User: The target is valacyclovir hydrolase from Pelobates cultripes.

Target sequence: MLLMSALKFKRFSLLGWSDGGITALIAAARYPSLIHKLVVWGANAYVTEEDLQLYNAVKDVSNWSEAMRKPMEDLYGKEYFAKTFKAWVEAMSNITSKPDAGNICRHLLPFIECPTLIIHGEKDMMVPSFHPHFIHQQIKDSRLHLMPNGKHNLHLRYPDEFKNLVEDFLC

Starting binder: SLSEEERDKRLPIVVVPKSDDPARDLAFKRYLEGLFGEKFRVYLVAPLTEEEVRRVVSEGVYEVIKFAEVRGTRVYLLVKKPSSN

Backbone model:
């Protein structure tokens, strides 16, 4: 609040991808006075056993196609991407073994008051489409945009479409 | 005359990082700056260690607000203090 006031801004918009999308959902629910608009893609509010099966099948990124792997490796570096993705799958497994039955932030979603854009790839191998539909159902002022050929890294694969969607929403 | 900050009328967007590695998070921010920087001013919310939080606070430039905690990872918003002198 104080920084944005000192910079002549009252609020700011949040953009979050994957784990960053989950963090952005939580922040928007907890700090609604700071958040002007919210954009999330590749996010899930809970983890199911079906999700874990998908994650474990793709846990070893060396088995990915080059088209899937290369944009992430170019952005993050080969070793870091492989290590971090494996660790992420292990963290998701830990969430589902806890008493909350895989809950991350389902209970927070109804408290998100800002206009919200949910972008999701229909070919996302990491986050099945029932997750963005659930998030859309829970957030009153939200719009769901499904990209028929989009995957988890849709902003890297289709930068022009992603840019246009987000700019149209934020403007 | 006007500072760079005062001349910059672009709306602020805050990028929430995917990882807790500052160099990787910066790369993600820069990618989004390349997409949106013409129309928007892009900022990064950063995961910080407790040592980094103490250092940032001791420098007196930023307030550090715990922004979120996801799966044990603490993410902070760095709020630049108003100029006082």
């Amino acid at each position: 609040m104080l920084l944005m006031s000192a910079l002549k801004f009252k609020r700011f918009s949040l953009l979050g991808w994957s784990d960053g999308g989950i963090t952005a959902l939580i922040a928007a629910a907890r700090y609604p006075s700071l958040i002007h608009k919210l954009v999330v893609w590749g996010a899930n509010a809970y983890v199911t056993e079906e999700d874990l099966q998908l994650y474990n099948a793709v846990k070893d990124v060396s088995n990915w196609s080059e088209a899937m792997r290369k944009p992430m490796e170019d952005l993050y570096g080969k070793e870091y991407f492989a290590k971090t993705f494996k660790a992420w799958v292990e963290a998701m497994s830990n969430i589902t073994s806890k008493p909350d039955a895989g809950n991350i932030c389902r209970h927070l979603l109804p408290f998100i008051e800002c206009p919200t854009l949910i972008i999701h790839g229909e070919k996302d191998m990491m986050v099945p489409s029932f997750h963005p539909h659930f998030i859309h159902q829970q957030i009153k002022d939200s719009r769901l945009h499904l990209m028929p050929n989009g995957k988890h890294n849709l902003h890297l694969r289709y930068p022009d479409e992603f840019k246009n969607l987000v700019e149209d929403f934020l403007c | 005359s006007l500072s760079e900050e005062e001349r910059d009328k672009r709306l602020p967007i805050v990028v929430v990082p995917k990882s807790d590695d500052p160099a990787r998070d910066l790369a993600f921010k820069r990618y989004l700056e390349g997409l949106f920087g013409e129309k928007f001013r892009v900022y990064l919310v950063a995961p910080l260690t407790e040592e980094e939080v103490r250092r940032v606070v001791s420098e007196g430039v930023y307030e550090v607000i715990k922004f979120a905690e996801v799966r044990g990872t603490r993410v902070y918003l760095l709020v630049k203090k108003p100029s006082s002198n």

Model: Every structure and binding outcome here is a prediction from a modeled interface, not a measurement.

User: What does L78I do to the starting binder?

Model: Binder Leu78, in strand 4, has no consistent contact with the target. The predicted effect is positive, and this variant becomes the reference, the design on which edits are made and judged. Ile78 also stays clear of the target, so contacts don't explain the gain. Its beta-branched side chain may simply suit a strand.

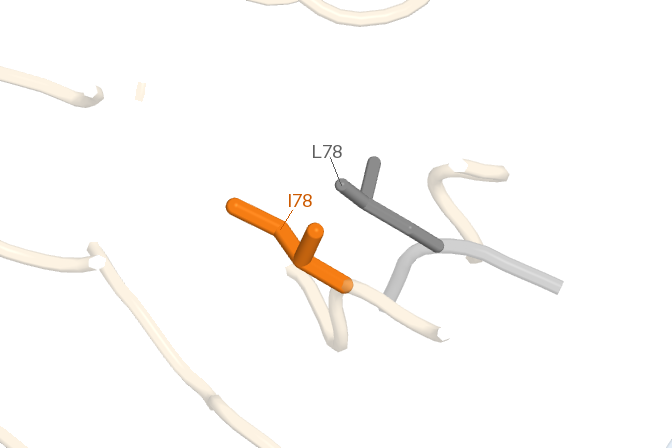
L78I, with the old side chain gray and the new one orange; target residues, blue in close-ups, are too distant to appear. Throughout, dashed lines are the polar contacts of just the one model drawn; the text counts only contacts that most of the models share.

User: What about I13V+F40Y+V70I+V75M?

Model: Binder Ile13 in strand 1 touches target Leu15, and loop residue Phe40 meets target Leu170 and Cys171. Binder Val70 in strand 3 rests on target Thr23 and Ile26, while Val75 in strand 4 shares Thr23. Together the edits are predicted to stabilize the complex, and all enter the reference.

Ile70 adds target Ala27, Tyr40 keeps Leu170 but loses Cys171, and Val13 and Met75 retain the old partners. Fuller coverage of the target helix carrying Ala27 may help, but no edit can be credited alone.

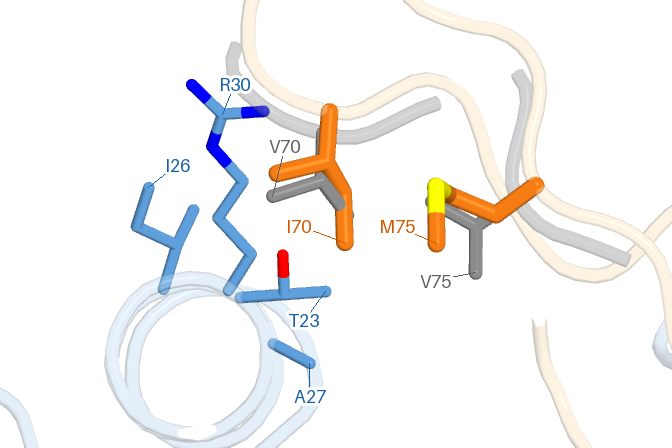
V70I and V75M beside target Thr23, Ile26, Ala27 and Arg30.

User: How does P12W fare?

Model: Binder Pro12, in a loop, lies against target Phe9 and Phe12 and forms a backbone hydrogen bond with Ser13. The edit is predicted to be very harmful, so proline stays. The binder shifts, placing Trp12 against target Leu15, Val166 and Leu170. Binder Leu11 now bonds with target Ser13, while binder Val14 loses that bond. The bulky ring probably cannot fit proline's site and disturbs the strand pairing.

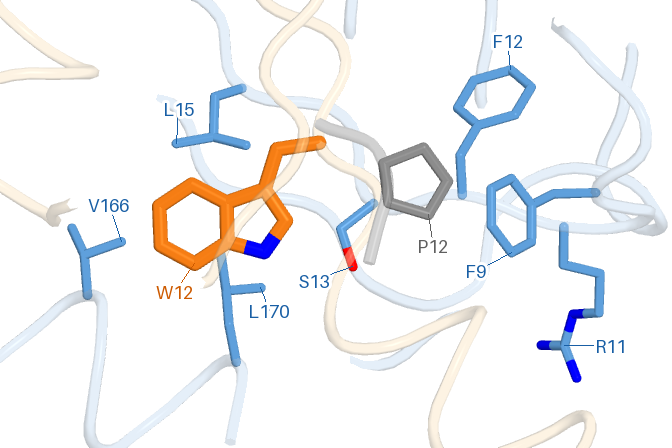
P12W with target Phe9, Phe12, Ser13, Leu15, Val166 and Leu170.

User: And L35D?

Model: Binder Leu35, in helix 2, leans on target Phe162. The predicted effect is strongly negative, and the reference stands. Asp35 touches target Lys163 instead, and binder Val16 and Pro17 lose backbone bonds to target Trp17 and Gly20. A short, charged side chain is probably a poor cover for an aromatic ring, even with a lysine nearby.

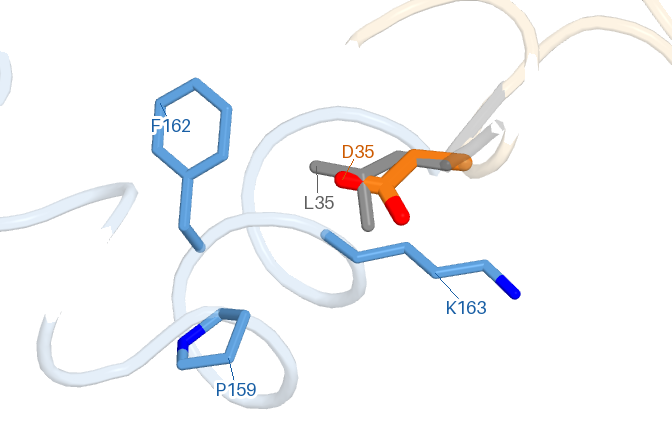
L35D near target Pro159, Phe162 and Lys163.

User: What happens with Y40K?

Model: Binder Tyr40 contacts target Leu170 from the loop after helix 2. Lysine is predicted to destabilize the complex greatly and is not kept. The variant cannot be placed reliably on the target, so its contacts are unknown. Replacing a ring with a flexible, charged chain may remove useful hydrophobic packing.

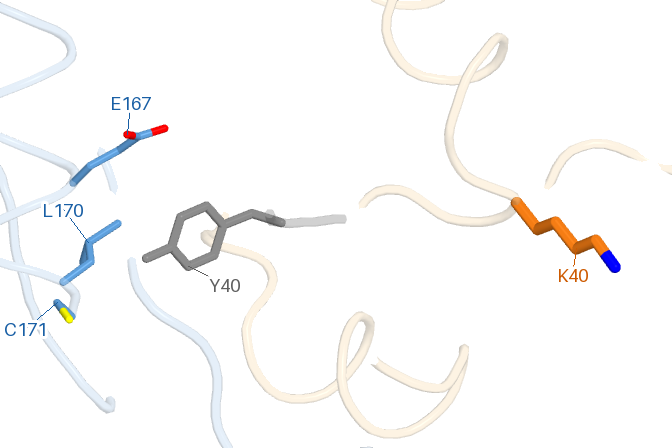
Y40K laid onto the reference pose, beside target Glu167, Leu170 and Cys171.

User: What does F67L do?

Model: Binder Phe67, in strand 3, sits against target Phe12. The edit is predicted to be harmful and is dropped. Leu67 loses Phe12 and only grazes target Leu3. Leucine is still hydrophobic, so the ring's reach or flat face probably matters.

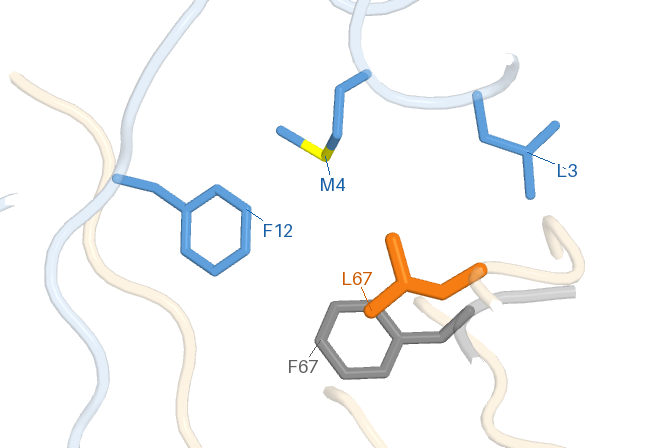
F67L with target Leu3, Met4 and Phe12.

User: How about Y40T?

Model: Binder Tyr40 still rests on target Leu170 in the reference. The predicted effect is strongly negative, so tyrosine remains. Thr40 makes no lasting target contact, and binder Val15 loses touch with target Leu15. Taken with the lysine variant, this suggests that the site needs a large, mostly nonpolar group, which phenylalanine and tyrosine both supply.

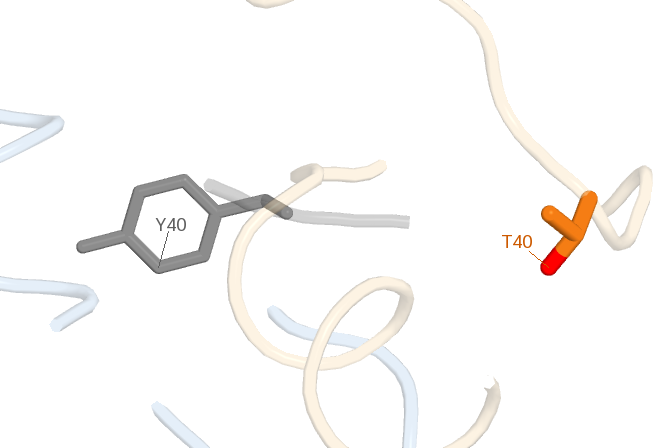
Y40T, with no target residue near enough to be drawn.

User: What comes of L32F?

Model: Binder Leu32, in helix 2, only brushes target Trp41 and Phe162. The edit is predicted to be harmless but brings no clear gain, and it is not adopted. Phe32 engages both residues and target His155, while binder Phe28 loses Trp41. One ring may be gaining its contacts at the other's expense.

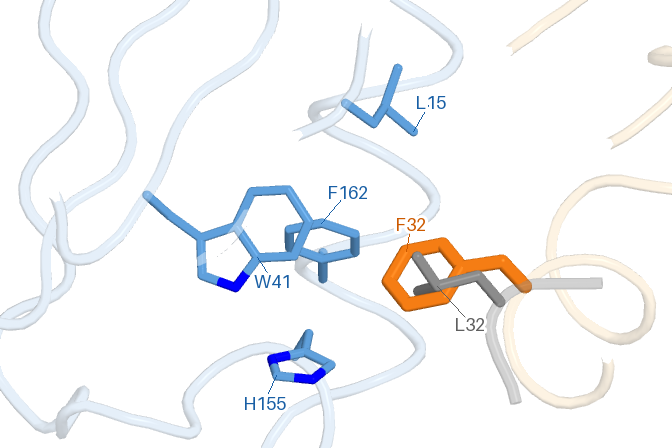
L32F among target Leu15, Trp41, His155 and Phe162.

User: And K18F?

Model: Binder Lys18, in the loop after strand 1, lies along target Trp17 and Ser18. The predicted effect is about neutral, leaving the reference unchanged. Phe18 keeps Trp17 and trades Ser18 for target Tyr76. The binder also loses its backbone bonds to target Trp17 and Gly20, and its Phe28 leaves target Trp41, which may offset the new aromatic packing.

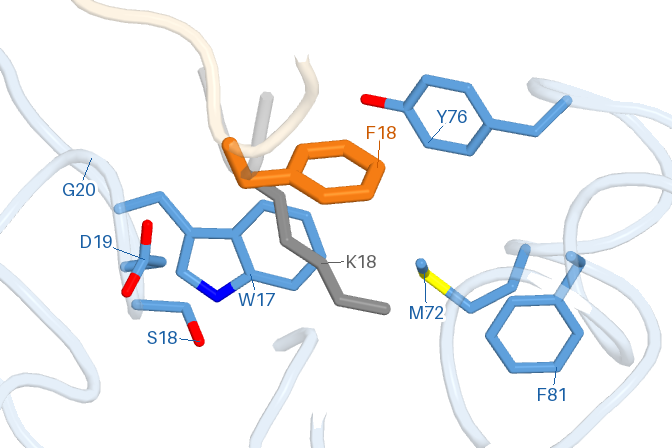
K18F near target Trp17, Ser18, Gly20 and Tyr76.

User: What is the effect of R24F?

Model: Binder Arg24, in helix 2, touches target Tyr76 and Tyr80. Phenylalanine is predicted to destabilize the complex, so arginine is retained. Phe24 meets the same tyrosines, and binder Ala27 and Tyr31 even gain target Tyr76 and Leu75, respectively. The contacts don't account for the decline, though arginine's positive charge may suit these tyrosine rings better.

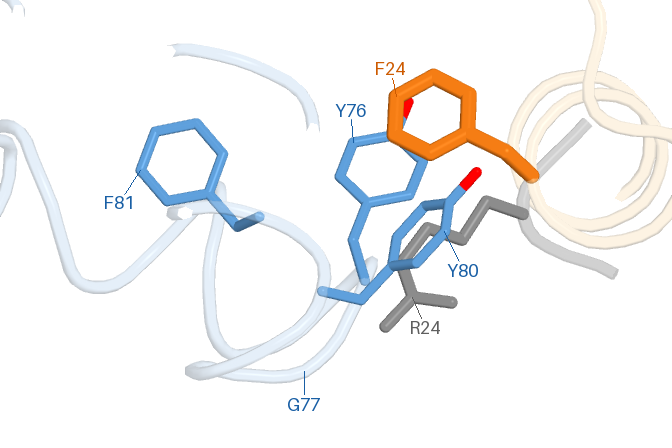
R24F beside target Tyr76, Gly77, Tyr80 and Phe81.

User: How does L11P turn out?

Model: Binder Leu11, in the loop before strand 1, has no regular partner on the target. The edit is predicted to be helpful and joins the reference. Pro11 nestles against target Phe9 and His36. Proline often packs well on aromatic rings, and its restricted backbone may also steady the entry into the strand.

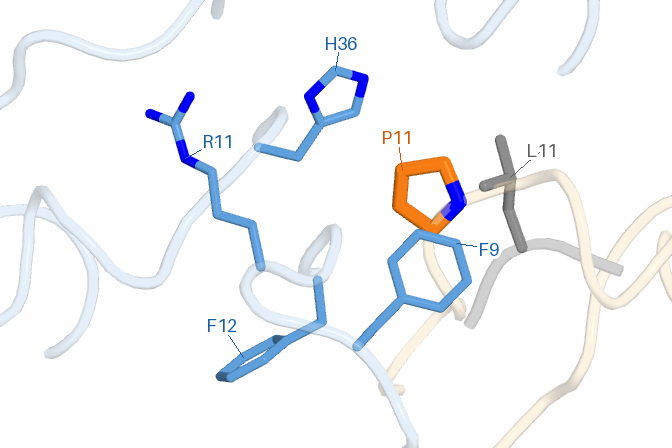
L11P with target Phe9, Arg11, Phe12 and His36.

User: What about V14L+V16A+F36H+F67Q?

Model: In binder strand 1, Val14 touches target Leu7, Phe12 and Leu14, Val16 touches target Gly20 and Thr23, and both form backbone bonds with the target's strand. Binder Phe36, in helix 2, sits among target Leu15, Phe162, Lys163, Val166 and Glu167, while binder Phe67 meets target Leu3 and Phe12. The combination is predicted to destabilize the complex severely and is discarded.

No dependable binding arrangement emerges. Reshaping the strand's side chains while making both phenylalanines polar probably erodes several hydrophobic contacts at once, but the individual effects cannot be separated.

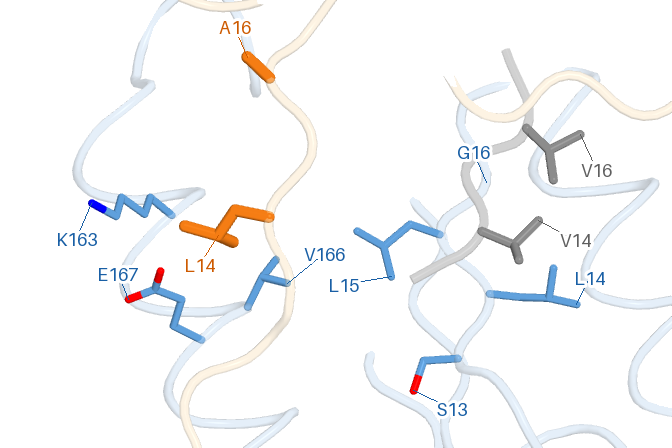
V14L and V16A laid onto the reference pose, with target Ser13, Leu14, Leu15, Gly16 and Val166.

User: What does V15F change?

Model: Binder Val15, in strand 1, contacts target Leu15. The predicted effect is negative and large, so valine stays. Phe15 still meets Leu15, but binder Val16 loses its backbone bond to target Trp17. Binder Phe28 moves from target Trp41 to His155, which binder Tyr31 no longer lies against. The larger ring seems to crowd the interface and disturb helix 2.

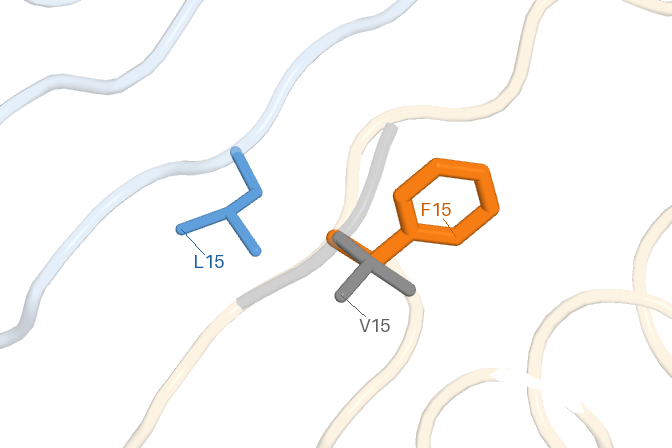
V15F next to target Leu15.

User: And R24Y?

Model: In the current reference, binder Arg24 rests against target Tyr76. Tyrosine is predicted to be harmful and is not carried forward. Tyr24 preserves that contact, while binder Val15 and Arg71 lose target Leu15 and Ile104, respectively. Both aromatic replacements fall short, suggesting that arginine's charge or flexibility is useful here.

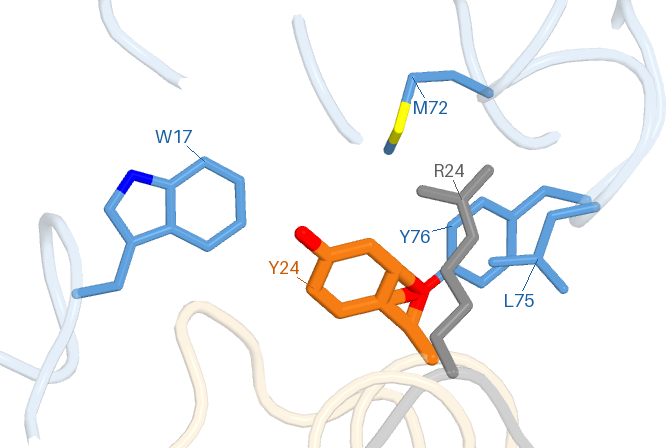
R24Y near target Trp17, Met72, Leu75 and Tyr76.

User: How does F67I fare?

Model: Binder Phe67 spans target Leu3 and Phe12. The predicted effect is negative, and the reference holds. Ile67 keeps only Phe12, and the backbone bonds to target Trp17 and Gly20 disappear. Those bonds also vanish in the neutral K18F variant, so they are unlikely to be the whole explanation. Like leucine, isoleucine probably lacks the ring's broad packing surface.

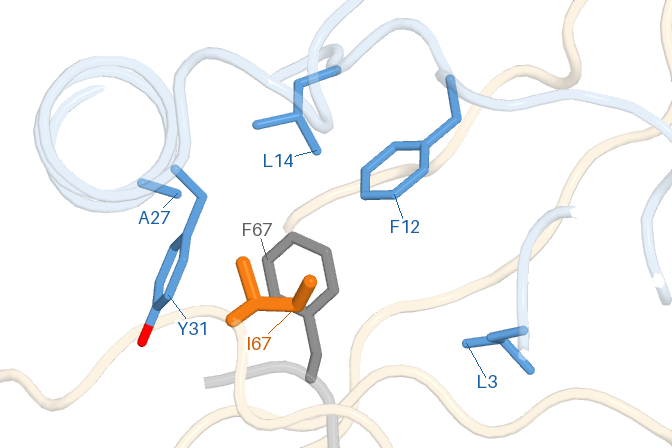
F67I with target Leu3, Phe12, Leu14, Ala27 and Tyr31.

User: Which design is best overall?

Model: It carries L11P+I13V+F40Y+V70I+V75M+L78I. Together these edits are predicted to stabilize the complex greatly relative to the start, and the interface is modeled with confidence.

Final binder: SLSEEERDKRPPVVVVPKSDDPARDLAFKRYLEGLFGEKYRVYLVAPLTEEEVRRVVSEGVYEVIKFAEIRGTRMYLIVKKPSSN

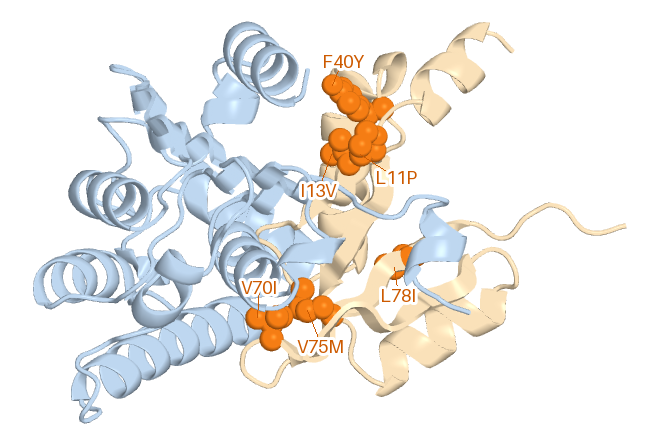
The final complex, with the target pale blue, the binder pale orange and side chains that differ from the start as orange spheres.

User: What does this target want from a binder?

Model: The predictions favor a binder strand whose backbone pairs with target Ser13, Leu15 and Trp17, with compact valines at binder positions 13 to 16. Prolines at 11 and 12 lead into it against target Phe9.

They also favor hydrophobic packing around that strand: binder Leu35 and Phe36 on target Phe162, an aromatic residue at 40 on target Leu170, and phenylalanine at 67 on target Leu3 and Phe12. Binder Ile70 and Met75 cover target Thr23, though their separate value is untested. Arginine is preferred at binder position 24, beside target Tyr76, and isoleucine at 78, away from the interface. Binder Lys39 and Arg71 form modeled salt bridges with target Glu167 and Asp19, which no edit probes.

The predictions argue against bulky rings at binder positions 12 and 15, aspartate at 35, charged or small polar residues at 40, aliphatic replacements at 67 and aromatic ones at 24. Extra rings at 18 or 32 make new contacts without a predicted gain in binding.